Scientist: The target is a PqqD family protein from Pseudomonadota, possibly a single domain of it: MTVIQPTSRLRLGDQVSCQTVDDGAVVLMADSGQLYTCNETTGAFLARVDGRQTFSEIVASFVDEFEIDERTAREDLSELAGNLLDEGIIAPV

The starting design is an 84-residue minibinder: RFFMKKHVISKEDLFEFIEEIKSIAEDENLSEEERNKKKKSAVKRLLEKNGVEIFSEDEEELVEKLYEWIIKQAFKLLYALLNQ

A model of the two together, with the target as the first chain:
């Protein structure tokens, strides 16, 4: 399991495309043909992964949008980010 | 409450899909509206065959954008596979 550092900046992996849909997102890894369907919260996280924001900045933005407490957001987003890193959907800059 | 489900589109299904899209594009007897309807059906079949449930004719504009995006990504994926 990969642990994300608060100061890490994140980008979509190479050959990864994401398309937002009202209820979530669809992710395609163009090299392998792996497709993922994501719910609204996972899609919202992916929309913030732009190669410029740090993980801490993404967490803060999530707290504002979803009105959840920062510790809960950090814990849940750390787990999500770890899973996305393991799949190659996102990568550190 | 984060959810992500993984699906894998087989090479056979991808080739079949692209041949269908090409056939629709080359059919001079179809109106633009008929062509779009057939393309949407083809995308829906591809996704359902690979376990992706597409709901809703209720949000036609967003569904249409998703379908065009998927067609574009399918051609990109095929190109990448042919260059390996």
């Amino acid at each position: 399991m990969t642990v994300i550092q608060p100061t890490s900046r994140l980008r979509l992996g190479d050959q990864v495309s994401c398309q937002t849909v009202d209820d979530g997102a669809v992710v395609l890894m163009a090299d392998s043909g792996q497709l993922y369907t994501c719910n609204e919260t996972t899609g919202a996280f992916l929309a913030r992964v732009d190669g410029r924001q740090t993980f801490s900045e993404i967490v803060a933005s999530f707290v504002d949008e979803f009105e959840i407490d920062e510790r809960t957001a950090r814990e849940d987003l750390s787990e999500l980010a770890g899973n996305l890193l393991d799949e190659g959907i996102i990568a550190p800059v | 409450r984060f959810f992500m489900k993984k699906h894998v589109i087989s090479k056979e299904d991808l080739f079949e899909f692209i041949e269908e899209i090409k056939s629709i594009a080359e059919d001079e007897n179809l109106s633009e509206e008929e062509r779009n309807k057939k393309k949407k059906s083809a995308v829906k079949r591809l996704l359902e065959k690979n376990g992706v449930e597409i709901f809703s004719e209720d949000e036609e504009e967003l569904v249409e954008k998703l379908y065009e995006w998927i067609i574009k990504q399918a051609f990109k994926l095929l190109y990448a596979l042919l260059n390996q």

Where do they meet?

Colleague: The binder's first strand pairs with the target strand around Leu35 and Thr37, and its N-terminus reaches the neighboring target helices. Its third helix lies across the target from Ser17 to Gly33. All structures and outcomes here come from computation, not experiment.

Scientist: Binder Phe2 rests against the target's Thr41, Thr42, Phe62, Asp76, Leu77 and Leu80, and binder Met4 against its Tyr36, Cys38, Leu84 and Ile89. What does F2P+M4R do?

Colleague: Predicted affinity is lower, and the variant has no reliable pose. Shrinking one hydrophobic side chain and charging the other probably suits this largely nonpolar surface poorly, though their effects can't be separated.

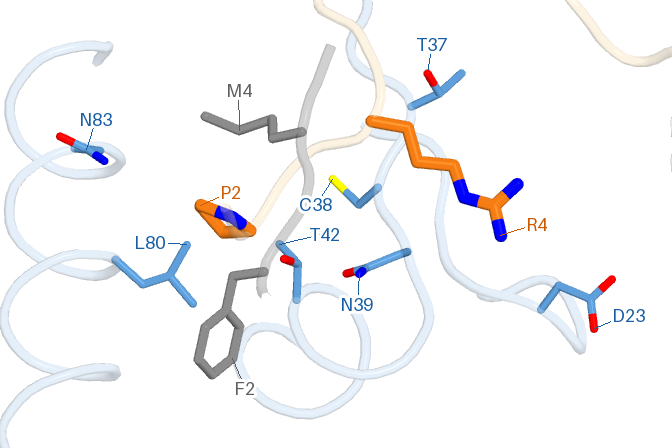
F2P+M4R overlaid on the earlier pose, with old side chains gray, new ones orange and target residues, including Cys38, Thr42 and Leu80, blue. Dashes in these pictures mark polar contacts in a single prediction; a bond that most other predictions lack is treated as absent in the text.

Scientist: Binder Trp69 covers target Ser17, Cys18, Gln19 and Val26, while binder Leu77 meets target Ala30, Asp31 and Gly33. What about W69M+L77Y?

Colleague: The pair is predicted to be neutral. Met69 touches target Ser17 and Leu28, and Tyr77 finds no lasting contact. Binder Gln73 moves its hydrogen bond from target Ser17 to the Ala30 backbone, which may offset some losses.

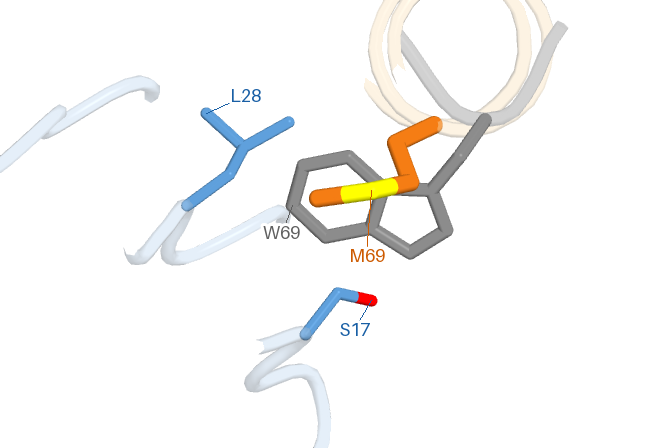
W69M near target Ser17 and Leu28, with the old binder overlaid on the new pose.

Scientist: And F2W, at the binder position lying between target Thr42 and Leu80?

Colleague: It ranks about level. Trp2 gives up target Thr42, Phe62 and Leu77 but reaches Glu79 and Asn83 and hydrogen-bonds to the Asp76 backbone. The larger ring seems to trade one fit for another.

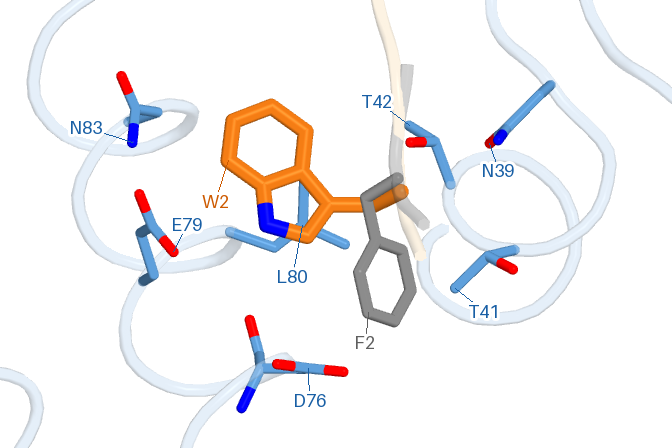
F2W with target Thr41, Asp76, Glu79, Leu80 and Asn83.

Scientist: Binder His7 pairs its backbone with target Leu35, touches Leu35 and Tyr36, and hydrogen-bonds to Thr37. How does H7Y fare?

Colleague: It is predicted to bind much more tightly and becomes the working design. Tyr7 keeps the backbone pairing and lies against target Leu35 and Thr37, while binder Phe55 settles onto target Thr37, Cys38 and Asn39. Covering this strand with a larger ring apparently outweighs the lost hydrogen bond.

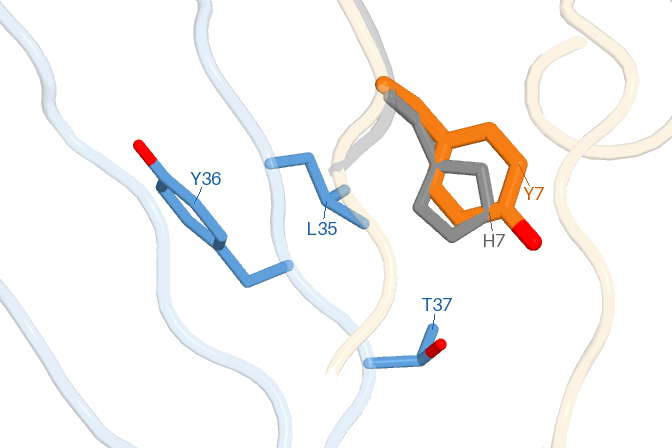
H7Y beside target Leu35, Tyr36 and Thr37.

Scientist: With that ring on target Leu35 and Thr37, what happens with Y7N?

Colleague: Predicted affinity is far lower. Asn7 keeps only the backbone bond to target Leu35, which supports the idea that side-chain coverage matters here.

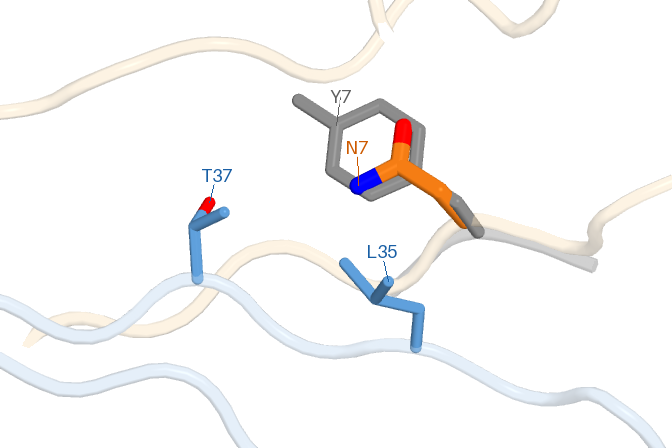
Y7N beside target Leu35 and Thr37.

Scientist: Binder Lys5 makes a backbone-to-backbone hydrogen bond with target Thr37. Does K5Q change anything?

Colleague: It is predicted to be neutral. Gln5 makes the same bond, so the positive charge seems dispensable.

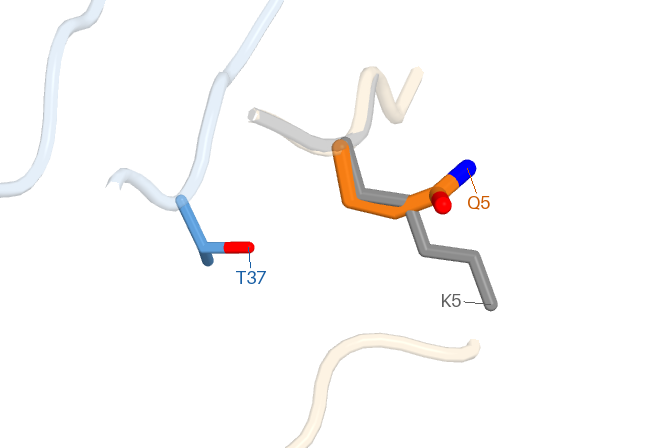
K5Q next to target Thr37.

Scientist: Binder Glu53 has a backbone hydrogen bond to target Thr37, and binder Trp69 still spans target Ser17 to Gln19 and Val26. What of E53K+W69F?

Colleague: That variant ranks lower. Lys53 has no stable contact, Phe69 exchanges target Val26 for Leu28, and binder Phe55 leaves the target. Loosening of the loop holding binder residues 53 and 55 may contribute, but either mutation could be responsible.

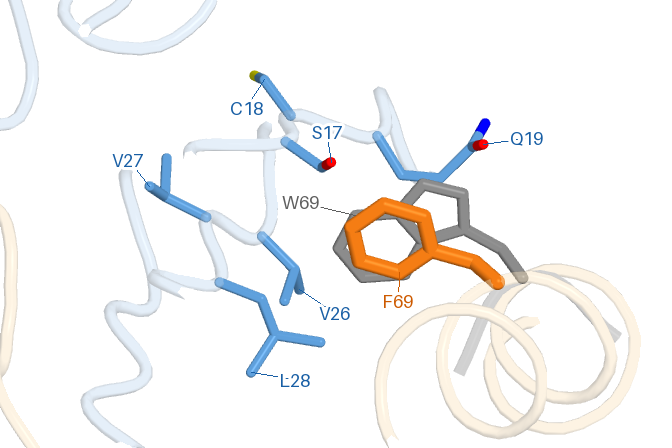
W69F among target Ser17, Cys18, Gln19, Val26 and Leu28.

Scientist: How about L77I, where the binder's leucine touches target Ala30, Asp31 and Gly33?

Colleague: Predicted affinity is essentially unchanged. Ile77 still reaches target Ala30 and Gly33, so a similar nonpolar side chain seems to serve equally well.

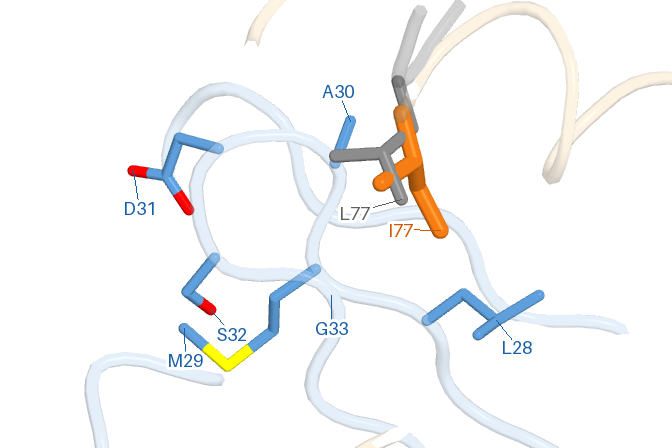
L77I by target Ala30, Asp31 and Gly33.

Scientist: And L77D, replacing that same leucine on the target loop?

Colleague: It is expected to reduce affinity sharply. Asp77 makes no steady contact, binder Phe55 loses its packing, and binder Asp58 comes near target Asp22. A carboxylate is probably costly to desolvate here, and target Asp31 may repel it.

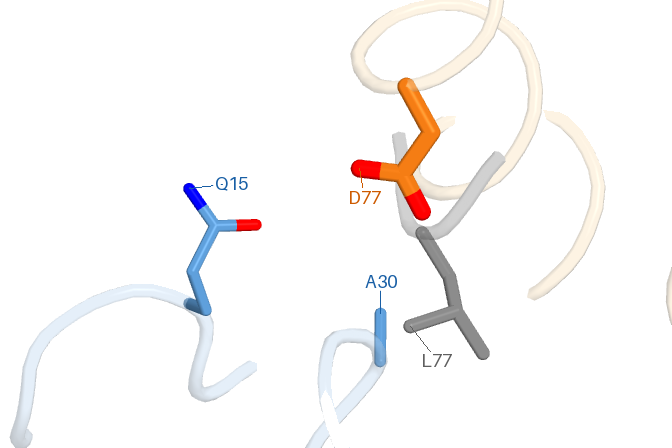
L77D near target Gln15 and Ala30, with the old binder overlaid on the new pose.

Scientist: In the working design, binder Met4 nestles against target Cys38 and Leu84. What does M4Q give?

Colleague: The variant is predicted to bind far more weakly. Gln4 only grazes target Thr37, and binder Phe2 loses target Thr42 and Phe62. Glutamine is close to methionine in size, so its polarity is the likely problem.

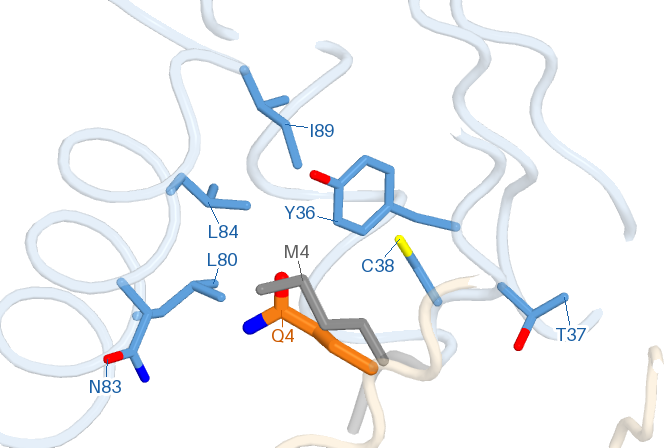
M4Q with target Tyr36, Thr37, Cys38, Leu84 and Ile89.

Scientist: Back at binder Lys5 and its backbone bond to target Thr37, what about K5P?

Colleague: It ranks lower, although a backbone bond to target Thr37 persists. The contacts don't explain this, but proline lacks an amide hydrogen and may strain the strand in a way glutamine doesn't.

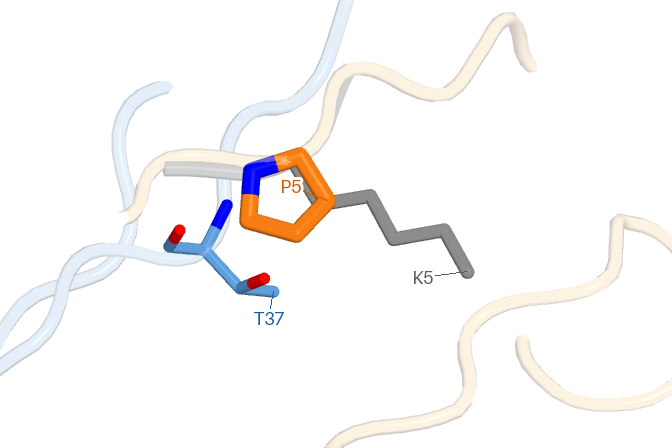
K5P next to target Thr37.

Scientist: Binder Val8 just brushes target Ser32, Gly33 and Gln34, and binder Leu14 has no regular target contact. How does V8T+L14Y do?

Colleague: It is expected to enhance affinity, and both mutations join the working design. Thr8 lightly touches target Gln34, while Tyr14 lies against target Gly33 and hydrogen-bonds to its backbone. Binder Ile9 loses its own bond to that glycine but packs against target Leu35. Tyrosine's reach may help, though neither mutation can be credited alone.

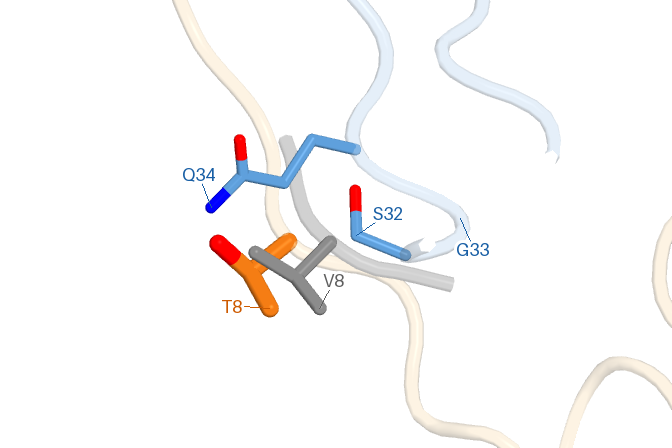
V8T beside target Ser32, Gly33 and Gln34.

Scientist: Binder Phe55 sits on target Thr37, Cys38 and Asn39. What follows from F55K?

Colleague: It is predicted to be strongly deleterious. Lys55 has no lasting contact, and binder Glu53 loses its bond to target Thr37. The cause could be the missing ring, the added positive charge or both.

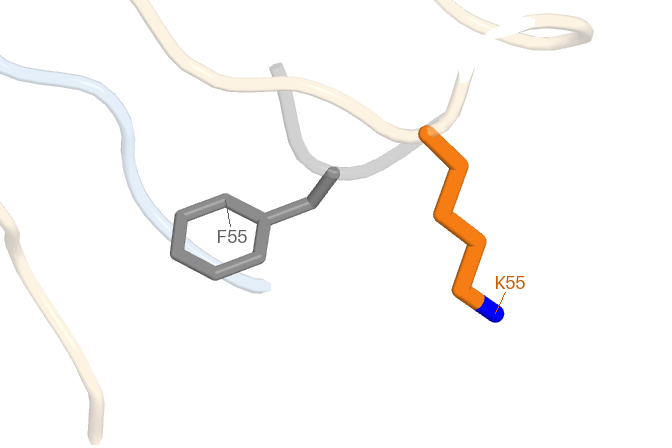
F55K, with the old binder overlaid on the new pose.

Scientist: Binder Met4 now touches target Tyr36, Cys38, Leu84 and Ile89, and binder Trp69 covers target Ser17 to Gln19 and Val26 to Leu28. What about M4V+W69M?

Colleague: Predicted affinity is much lower. Val4 meets target Tyr36, Cys38 and Thr42 but misses Leu84 and Ile89, while Met69 keeps most of tryptophan's partners. W69M appeared earlier in a neutral pair, so I suspect valine's short reach, though this variant doesn't isolate it.

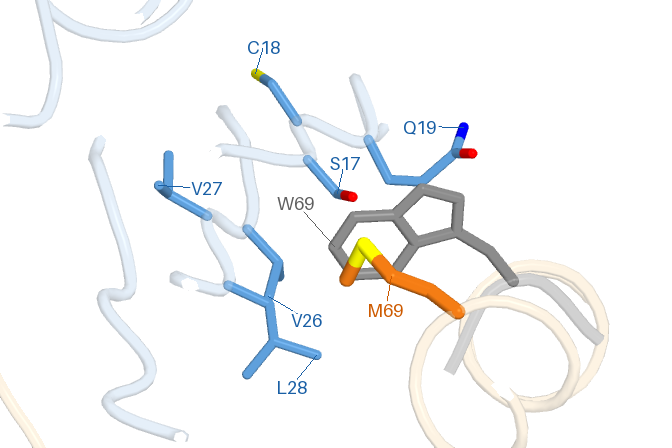
W69M among target Ser17, Gln19, Val26 and Leu28.

Scientist: Binder Phe3 touches target Asn39 and makes backbone hydrogen bonds to Asn39 and Thr42. And F3E?

Colleague: It ranks about the same. Glu3 preserves all those contacts, suggesting this position works mainly through its backbone.

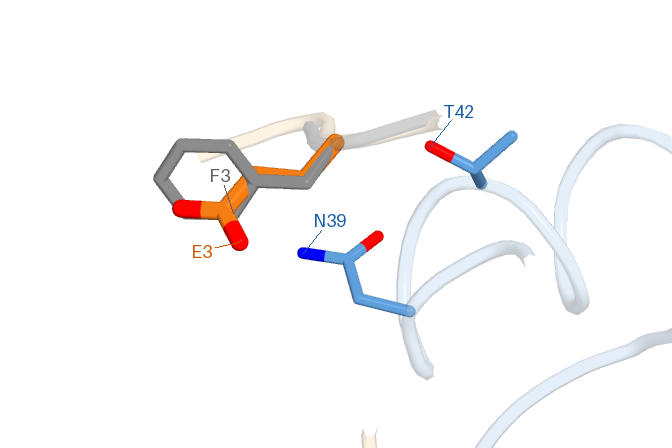
F3E with target Asn39 and Thr42.

Scientist: What does E53R do on its own, given binder Glu53's backbone bond to target Thr37?

Colleague: It is predicted to be neutral, and Arg53 keeps the bond. Positive charge here therefore seems an unlikely explanation by itself for the E53K+W69F result.

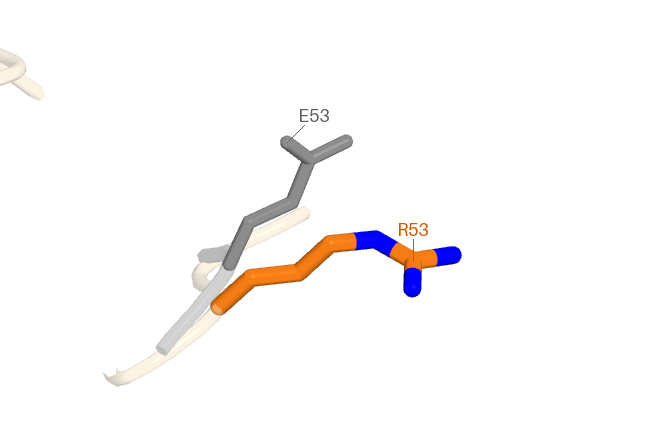
Close-up of E53R on the binder.

Scientist: Returning to binder Phe55, on target Thr37, Cys38 and Asn39, how does F55E fare?

Colleague: It is predicted to be beneficial and enters the working design. Glu55 has no steady target contact, but binder Glu59 gains a hydrogen bond to target Thr37, and binder Leu47 reaches target Leu35. Lysine and glutamate both remove the ring, so its loss alone can't account for F55K. Charge may matter indirectly, perhaps by repositioning the loop, but the contacts don't settle it.

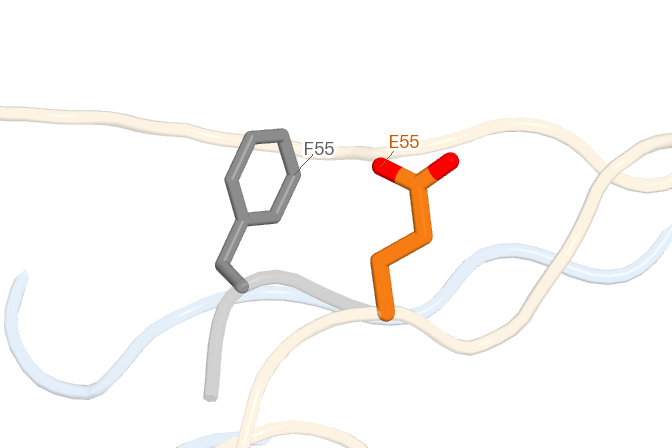
F55E, with the old binder overlaid on the new pose.

Scientist: Binder Leu77 now touches only target Ala30. What happens with L77E?

Colleague: The variant ranks far lower. Glu77 still reaches target Ala30, but binder Tyr14 loses target Gly33 and binder Leu47 loses target Leu35. As with aspartate, negative charge beside this loop seems to unsettle other contacts.

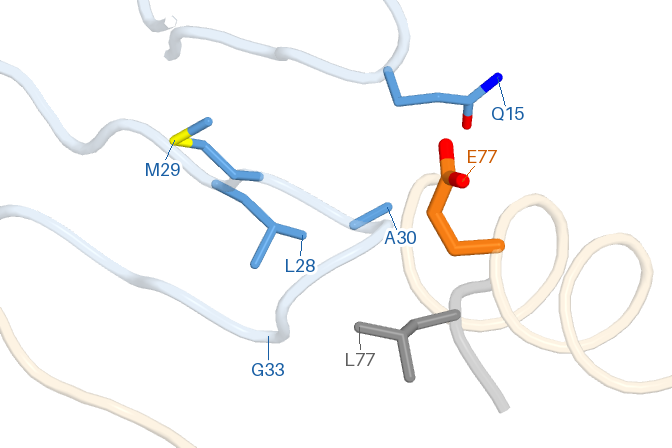
L77E near target Leu28, Met29, Ala30 and Gly33.

Scientist: Which design comes out best overall?

Colleague: The one carrying H7Y+V8T+L14Y+F55E. It has a confidently modelled interface and is predicted to bind much more tightly than the start: RFFMKKYTISKEDYFEFIEEIKSIAEDENLSEEERNKKKKSAVKRLLEKNGVEIESEDEEELVEKLYEWIIKQAFKLLYALLNQ

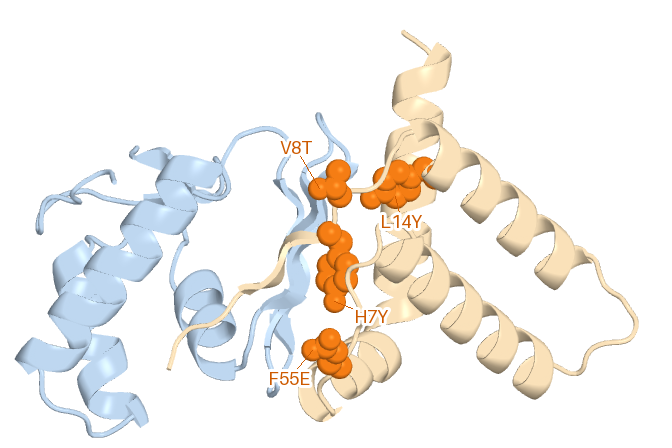
The final complex, with the target pale blue, the binder pale orange and the side chains that differ from the start as orange spheres.

Scientist: So what does this target want from a binder?

Colleague: The predictions favor a binder strand that bonds through its backbone to target Asn39, Thr37 and Leu35, with well-placed hydrophobic side chains along it. Binder position 4 suits a long nonpolar residue such as methionine, reaching target Cys38 and Leu84, and position 7 suits tyrosine over target Leu35 and Thr37. Position 2 accepts either phenylalanine or tryptophan against the target helices, while positions 3, 5 and 53 tolerate changes of charge.

Around that strand, they favor binder Thr8 and Tyr14 together by target Gly33 and Gln34, and glutamate at binder position 55. Binder Trp69 covers target Ser17 to Gln19 and Val26, though it is never changed alone, and position 77 takes leucine or isoleucine near target Ala30. The binder changes they disfavor are a polar residue at 4, proline at 5, a small polar residue at 7, lysine at 55 and either acidic residue at 77.